# Side-chain replacements in an antibody against an HMA domain

The target was an HMA domain-containing protein from Candidatus Schekmanbacteria.

Target sequence: METTLSVDGMSCMHCVNKVTKIISGFKSAKEVKVDLDKKEAKFNFDESAVDLNNIIGAIKKAGFEASKK

Starting antibody Fv, with its heavy chain (HC) and light chain (LC) each numbered sequentially: VH: QVQLVQSGAEVKKPGSSVKVSCKASGGSFSDYGISWVRQAPGQGLEWMGRIFPKYGTANYAQKFQGRVTITADKSTSTAYMELSSLRSEDTAVYYCAREGYVSTSRGYHFFLDVWGQGTAVTVSS VL: DIQMTQSPSSLSASVGDRVTITCRASQSIDSDLSWYQQKPGKAPKLLIYAASSLQSGVPSRFSGSGSGTDFTLTITSLQPEDFATYYCQQDYSDLFTFGQGTKVEIK

The two are predicted to dock like this:
């Protein structure tokens, strides 16, 4: 399943890297693309293997705002 | 063939400030972070902070928080590092360096791939 | 802050020797490590990034290995121009830190 999250609070490439690493740490998350200017993260994941809210929660724990688009 | 050229050597008194410039040529300026790294005589390298000129975002090492200000002027492709309340321990060579990066399937790797020639700052009464 | 500890602090070796320098991180940093060479009076030069990737223009006698907390820079046949101080640097955190350096002297 492809999804796009809105991600606020990213202010440089190191923030982009941090969000990318968080999402990529979930095994079923693939093709992760984080765009600083659009404030978005796009990726594919297996809904049967991971709850999207767990991914959103991990991003929030890192200090960003995240939600479904 | 990106080059970073820094301003000349400075002699300063304790309690004053110094502002070092770092001008980029031969490539894009705003697409890369610019780090500042210092080296006291006979000592190792010490990372001070960075700026991302495109976004105006700066990050500072905890040791320098409150004393260092890093800025950029995109119109002149120049980054600046200002260190205030100078002490004799601030005597060092100050380098600017470009933060290069590569993307991978799992994120990014960052590194300092282009360095300025260094600026000697001497703090003495 | 992530602390980087290099060993040895200095070493002496002959031309042609195999030289190994180690770097240890205070926490796991995956493969987010670079190595730099600095000669007296000169700016540092990037040798290795991402623990093991050789920067363009760097001789193949230099290699890097490791992941997690323990990393190694190896020079397989030391040359006179390799007399320098070597630094590791982590990019795992957005607050970069360097090791304290390893000085390589040629006998």
């Amino acid at each position: 399943m492809e999804t796009t999250l809105s991600v606020d609070g990213m202010s440089c490439m190191h923030c982009v890297n941090k969000v990318t690493k968080i999402i990529s740490g979930f095994k079923s998350a693939k093709e992760v693309k984080v765009d600083l200017d659009k404030k978005e993260a796009k990726f594919n994941f297996d809904e049967s293997a991971v709850d999207l809210n767990n991914i959103i929660g991990a991003i929030k724990k890192a200090g960003f705002e995240a939600s479904k688009k | 063939q990106v080059q970073l050229v820094q301003s000349g050597a400075e002699v300063k008194k304790p309690g004053s400030s110094v502002k070092v410039s770092c001008k980029a040529s031969g490539g894009s300026f705003s697409d890369y972070g610019i780090s500042w790294v210092r080296q006291a005589p006979g000592q190792g390298l010490e990372w001070m902070g960075r700026i991302f000129p495109k976004y105006g975002t700066a990050n500072y090492a905890q040791k320098f928080q409150g004393r260092v200000t890093i800025t950029a002027d995109k119109s002149t492709s120049t980054a600046y590092m200002e260190l205030s309340s100078l002490r004799s321990e601030d005597t060092a060579v100050y380098y600017c360096a470009r933060e290069g990066y590569v993307s991978t399937s799992r994120g990014y790797h960052f590194f300092l791939d282009v360095w300025g020639q260094g600026t000697a700052v001497t703090v003495s009464s | 802050d992530i602390q980087m500890t290099q060993s040895p602090s200095s070493l002496s070796a002959s031309v042609g020797d195999r030289v190994t320098i180690t770097c240890r991180a205070s926490q796991s940093i995956d493969s987010d490590l670079s190595w730099y060479q600095q000669k007296p009076g000169k700016a540092p030069k990037l040798l290795i990034y991402a623990a093991s990737s050789l920067q363009s223009g760097v001789p193949s006698r230099f290699s890097g290995s490791g992941s997690g907390t323990d990393f190694t820079l190896t020079i397989t046949s030391l040359q006179p121009e390799d007399f320098a101080t070597y630094y590791c640097q982590q990019d795992y955190s957005d607050l970069f830190t360097f090791g304290q350096g390893t000085k390589v002297e040629i006998k």

All structures and binding outcomes here are computed predictions, untested by experiment.

## Round 1

HC Gly33, which had no stable contact with the target, was changed to Glu. The variant ranked better and became the best design so far. Glu33, in CDR-H1, hydrogen-bonded to target His14, while HC Phe52 and Thr57 gained contacts with target Ser11, and Phe52 also with target Leu36. A side chain here probably filled space that glycine had left empty.

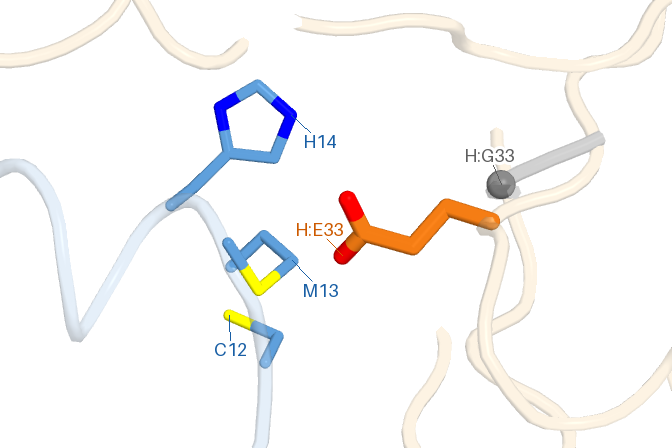
HC Gly33 (gray) to Glu (orange), with target Cys12, Met13 and His14 in blue. These views use one predicted model apiece and draw its polar contacts as dashes; the text counts only contacts that most of the models share.

## Round 2

HC Ser105, which only grazed target Ser24 from CDR-H3, became Pro. Predicted binding was essentially unchanged, so serine stayed. Proline made the same faint contact, suggesting that this peripheral position tolerated a stiffer backbone.

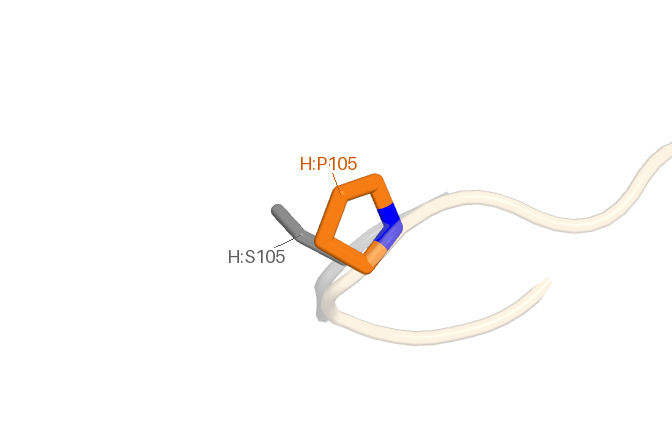
HC Ser105 to Pro, with no target residue near enough to draw.

## Round 3

This round paired HC Thr57 to His with LC Asp94 to Gln. Thr57 had packed against target Ser11 and hydrogen-bonded to its backbone and side chain. Asp94 had touched target His14 and formed a salt bridge with target Lys18.

The pair ranked about level with the best design so far and was not kept. His57 hydrogen-bonded to target Ser11 and touched Ser11 and Cys12, while Gln94 retained only the His14 contact. Either the salt bridge mattered little or the added packing offset its loss.

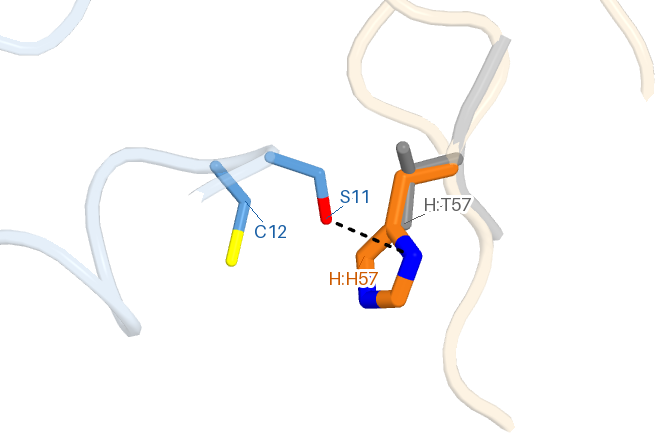
HC Thr57 to His, beside target Ser11 and Cys12.

## Round 4

HC Tyr108 was changed to Asn. The tyrosine, in CDR-H3, had lain against Met13, Val16 and Asn17 of the target helix, its backbone hydrogen-bonded to Asn17. The modelled interaction got weaker, and tyrosine was retained.

Asn108 kept the Asn17 contacts and hydrogen-bonded to the Met13 backbone, but no longer packed against Met13 or Val16. HC Glu33 also lost its bond to target His14. A polar amide was probably a poor cover for this nonpolar patch.

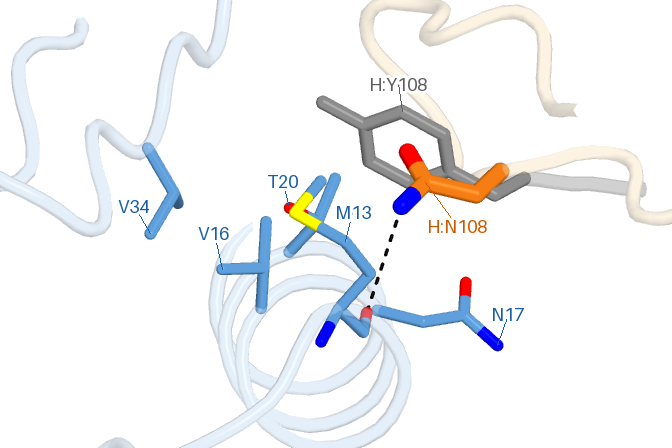
HC Tyr108 to Asn, near target Met13, Val16 and Asn17.

## Round 5

HC Thr57, the hydrogen-bonding partner of target Ser11, became Lys. The ranking hardly moved, and the replacement was set aside. Lysine touched Ser11 without bonding to it, and the links from HC Glu33 to target His14 and from LC Asp94 to target Lys18 disappeared. None of these polar contacts seemed indispensable.

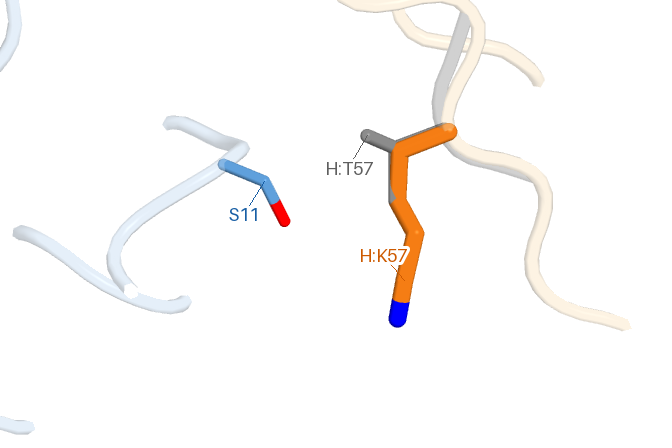
HC Thr57 to Lys, beside target Ser11.

## Round 6

HC Tyr108 to Phe came with HC Phe110 to Leu. Both original rings had touched target Met13 and Asn17, with Tyr108 also reaching target Val16 and Phe110 target His14. The variant underperformed in silico and was dropped.

The antibody adopted a different pose, in which Phe108 met target Lys21 and Ile22 and Leu110 had no lasting contact. Losing the ring at 110 may have loosened the hold on the helix, but neither replacement was tested alone.

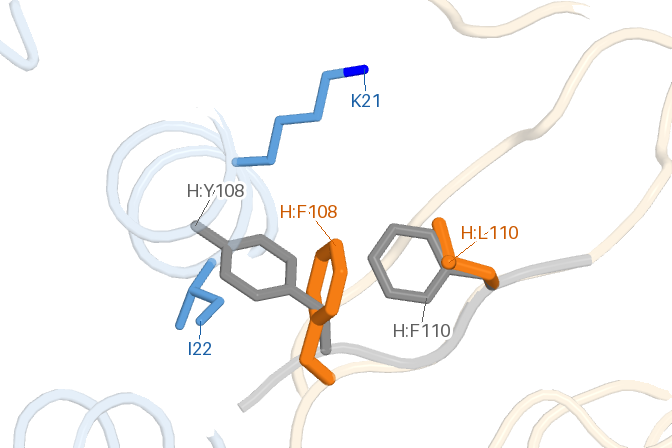
HC Tyr108 to Phe and Phe110 to Leu, with target Lys21 and Ile22 and the old binder laid onto the new pose.

## Round 7

HC Glu33, hydrogen-bonded to target His14, became Trp, and HC Tyr55, resting against target Ser11 and Leu36, became His. This combination ranked far worse and was discarded. No reliable pose emerged, so contacts could not explain the result. Crowding by the bulky indole was one possibility.

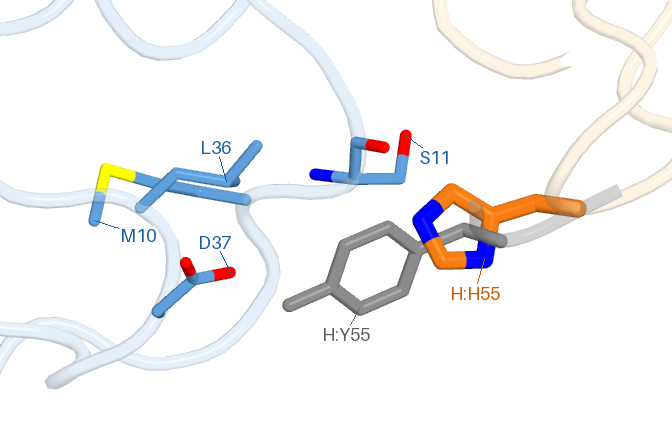
HC Tyr55 to His, near target Ser11, Leu36 and Asp37.

## Round 8

The replacements were HC Phe52 to Ile and HC Arg106 to Gly. Phe52, in CDR-H2, had covered target loop residues Ser11, Cys12 and Leu36, and Arg106 had leaned on target Ser24. Together they were predicted to diminish binding sharply, and neither was kept.

Ile52 reached only Cys12, Gly106 merely brushed the target helix, and HC Thr57 lost all contact with target Ser11. The smaller, branched isoleucine probably could not span the loops as the ring had, although added flexibility from glycine may have contributed.

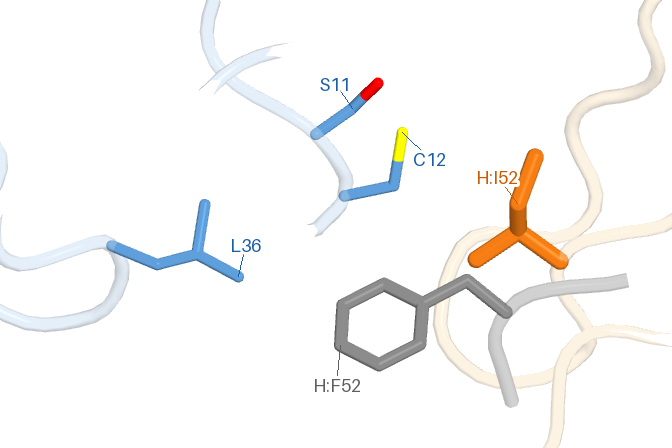
HC Phe52 to Ile, with target Ser11, Cys12 and Leu36.

## Round 9

HC Arg106, which touched target Ser24, was changed on its own to Asn. The modelled interaction held roughly steady, and arginine stayed. Like glycine, asparagine only skimmed target Thr20, Lys21 and Ser24. The arginine contact thus seemed dispensable, making the loss of HC Phe52 the likelier cause in round 8.

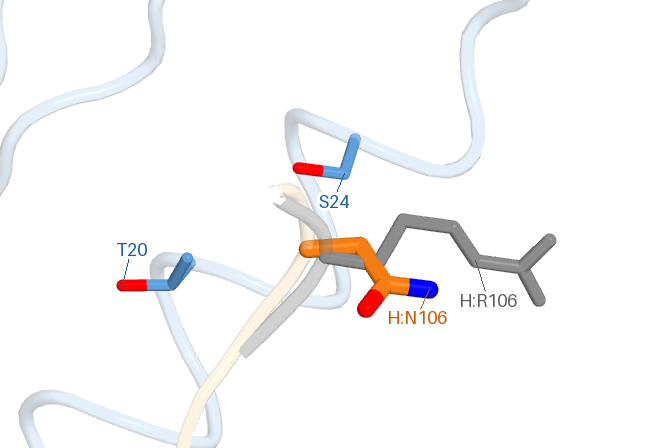
HC Arg106 to Asn, near target Thr20 and Ser24.

## Round 10

HC Lys54 to Asn was combined with HC Tyr55 to Ile. Lys54 had formed a salt bridge with target Asp37, and Tyr55 had contacted target Ser11 and Leu36. The variant underperformed badly in silico and went no further.

Asn54 made no stable contact, Ile55 kept only Leu36, and HC Phe52 and Thr57 lost contacts with target Ser11. Removing the charge pair and loosening the nearby packing could both have hurt.

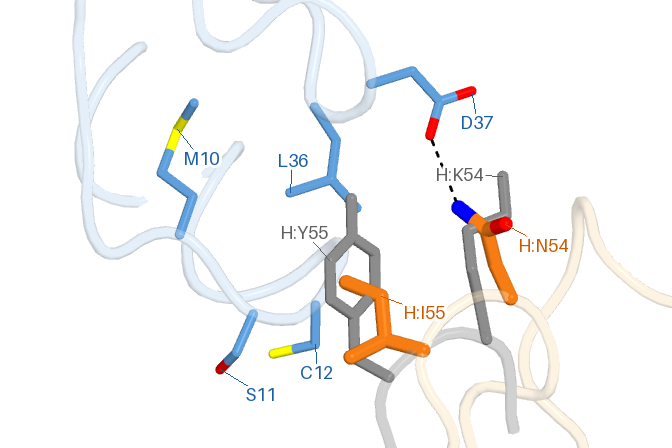
HC Lys54 to Asn and Tyr55 to Ile, facing target Ser11, Leu36 and Asp37.

## Round 11

HC Ser105, just within reach of target Ser24, became Arg. There was no appreciable change in rank, so serine again remained. Despite its length, arginine found no new partner, which may explain why its charge added nothing.

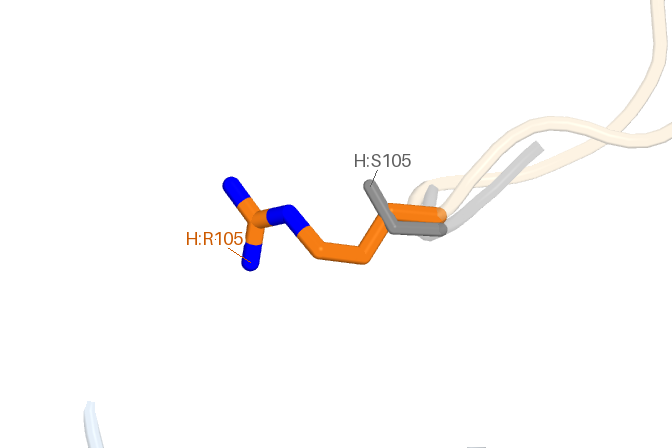
HC Ser105 to Arg, with no target residue close enough to show.

## Round 12

HC Tyr55, against target Ser11 and Leu36, became Leu, while HC Tyr101, against target Met13, became Ile. In silico the pair performed on a par with the best design so far and was not adopted.

Both aliphatic side chains preserved the tyrosines' contacts, suggesting that nonpolar packing mattered more here than aromaticity. That tolerance cast suspicion on the lost salt bridge in round 10, though Ile and Leu need not fit alike.

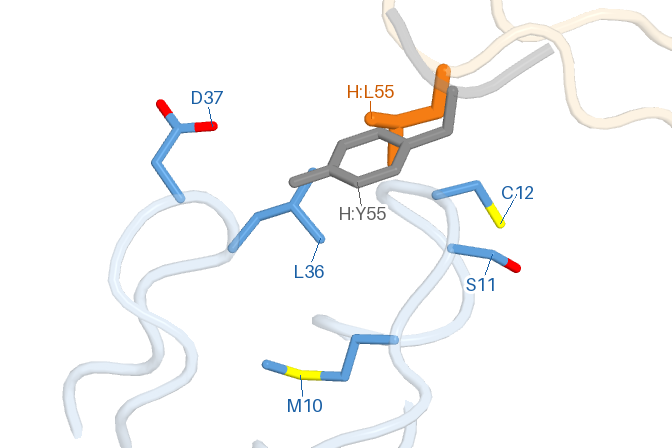
HC Tyr55 to Leu, near target Ser11, Leu36 and Asp37.

## Round 13

HC Glu33 to Leu accompanied HC Gly107 to Phe. Glu33 had hydrogen-bonded to target His14, and Gly107 had lightly brushed target Asn17, Thr20 and Lys21. Predicted binding stayed about the same, and neither replacement was carried forward.

Leu33 packed against target Cys12 and Phe107 against Thr20 and Lys21, but other contacts went, including that of HC Phe110 with Asn17. Gains and losses may have cancelled, and position 33 apparently did not strictly need an acid.

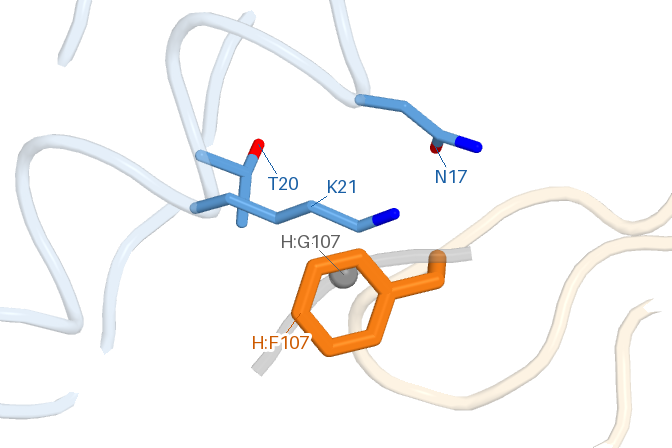
HC Gly107 to Phe, alongside target Asn17, Thr20 and Lys21.

## Round 14

HC Phe110, whose ring sat against target Met13, His14 and Asn17, was changed to Glu. The modelled interaction got much weaker, and phenylalanine was retained. The antibody could not be placed with confidence, leaving no contacts to inspect. Exchanging a central nonpolar ring for a carboxylate would plausibly remove packing and introduce a charge that is costly to bury.

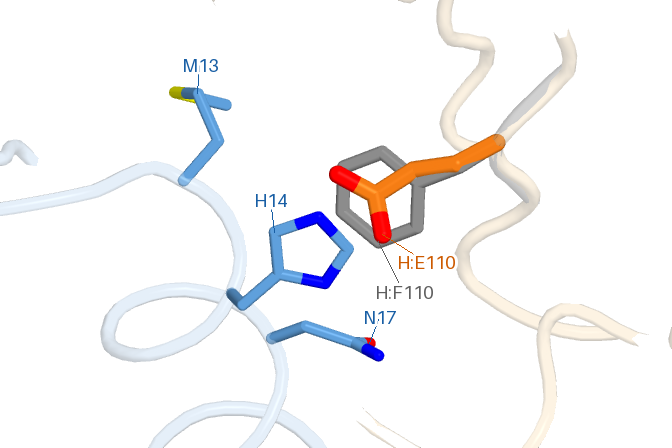
HC Phe110 to Glu, laid onto the earlier design's pose, with target Met13, His14 and Asn17.

## Round 15

HC Glu33 became Lys and LC Asp94 became Arg. Both acids had contacted target His14, and Asp94 had also paired with target Lys18. The variant ranked far worse and was dropped. With no trustworthy pose, the cause remained uncertain, but long, positive side chains may have crowded His14 or been repelled by target Lys18 and HC Arg50.

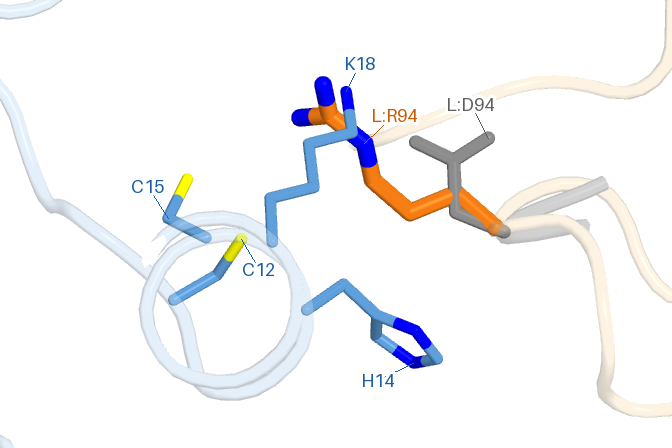
LC Asp94 to Arg, laid onto the earlier design's pose, near target His14 and Lys18.

## Round 16

HC Ser103 to Thr was paired with HC Tyr108 to Val. Ser103 had made no stable target contact, whereas Tyr108 had covered target Met13, Val16 and Asn17. The combination was predicted to boost binding and became the best design so far.

Thr103 also stayed off the target. Val108 gave up Met13 but kept the packing against Val16 and Asn17 and the backbone hydrogen bond to Asn17. Unlike asparagine, valine offered a nonpolar partner for Val16, perhaps fitting more easily than tyrosine, though this round could not separate the two replacements.

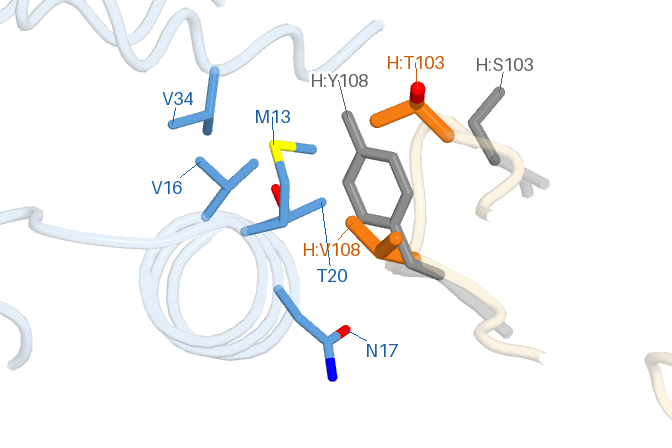
HC Tyr108 to Val and Ser103 to Thr, with target Met13, Val16 and Asn17.

## Round 17

HC Asp31, a CDR-H1 residue without lasting target contact, became Asn. It outperformed the best design so far in silico and was carried forward. Asn31 had no lasting contact either, so the contacts did not explain the gain. An indirect effect of removing the charge was possible.

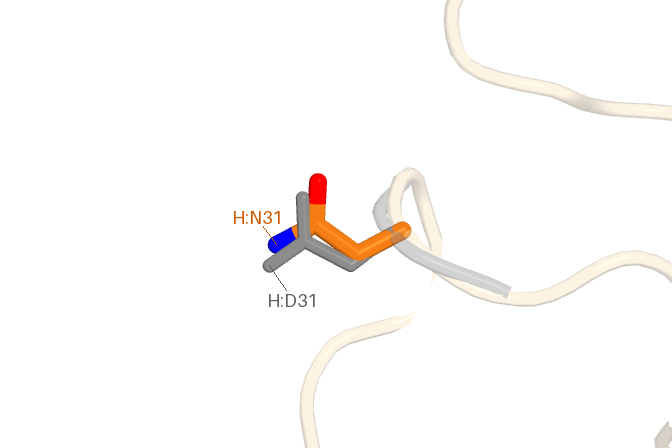
HC Asp31 to Asn, with no target residue near enough to appear.

## Round 18

HC Val108, which lay against target Val16 and Asn17, was changed back to Tyr. The reversal was predicted to diminish binding greatly, so valine stayed.

Tyrosine regained target Met13, as HC Glu33 and Phe52 also packed against it. However, HC Ser105 left target Glu31 and Val32, forming a backbone hydrogen bond to target Ser24 instead. This single replacement isolated valine's advantage in this background: its compactness may have let CDR-H3 settle more favorably, even though tyrosine itself touched more of the helix.

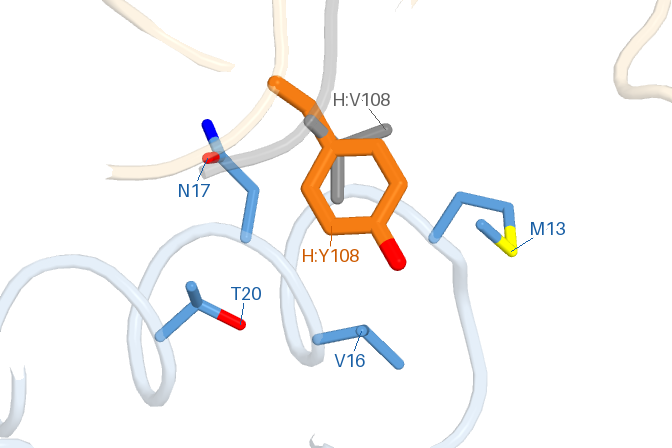
HC Val108 to Tyr, beside target Met13, Val16, Asn17 and Thr20.

## The overall best design

The design from round 17 ranked far better than the start and had a confidently predicted interface. It carried HC Asp31 to Asn, Gly33 to Glu, Ser103 to Thr and Tyr108 to Val. In this model, HC Glu33 hydrogen-bonded to the backbone of target Met13 rather than to His14.

Final sequence: VH: QVQLVQSGAEVKKPGSSVKVSCKASGGSFSNYEISWVRQAPGQGLEWMGRIFPKYGTANYAQKFQGRVTITADKSTSTAYMELSSLRSEDTAVYYCAREGYVTTSRGVHFFLDVWGQGTAVTVSS VL: DIQMTQSPSSLSASVGDRVTITCRASQSIDSDLSWYQQKPGKAPKLLIYAASSLQSGVPSRFSGSGSGTDFTLTITSLQPEDFATYYCQQDYSDLFTFGQGTKVEIK

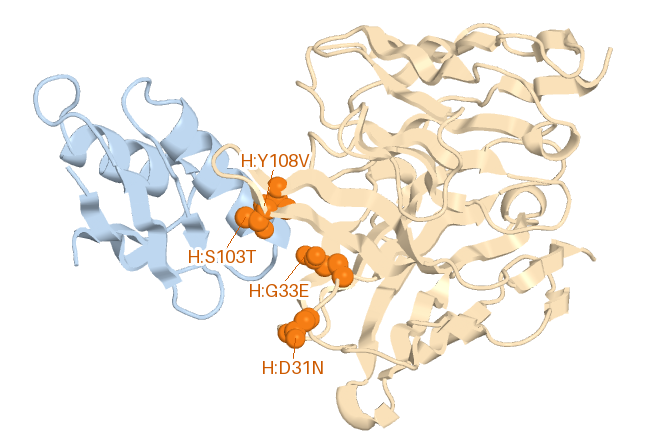
The final complex, with the target pale blue, the binder pale orange and side chains that differ from the start as orange spheres.

## What the predictions favored for this target

The predictions favored nonpolar cover for the target helix from Met13 to Asn17: an aromatic ring at HC 110, a compact valine at HC 108 and a hydrophobic side chain at HC 101. Target His14 was hydrogen-bonded by HC Arg50 and Glu99 and flanked by LC Asp94 and Phe96, while LC Asp32 paired with target Lys21. Of those five binder residues, only Asp94 was varied. At HC 33, Glu was preferred to Gly, and Leu was tolerated in a pair. At HC 31, Asn was preferred to Asp for no visible reason.

Against the target loops, the favored designs kept the HC Phe52 ring over target Ser11, Cys12 and Leu36, a positive HC Lys54 opposite target Asp37, and Tyr or Leu at HC 55. HC 57, 105 and 106 accepted some variation without benefit.

The clearest things to avoid, each tested alone, were Glu at HC 110 and polar Asn or bulky Tyr at HC 108. On the weaker evidence of paired replacements, the predictions also disfavored shrinking HC Phe52 or Phe110, removing the HC Lys54 charge, and placing Trp or additional positive charges around target His14.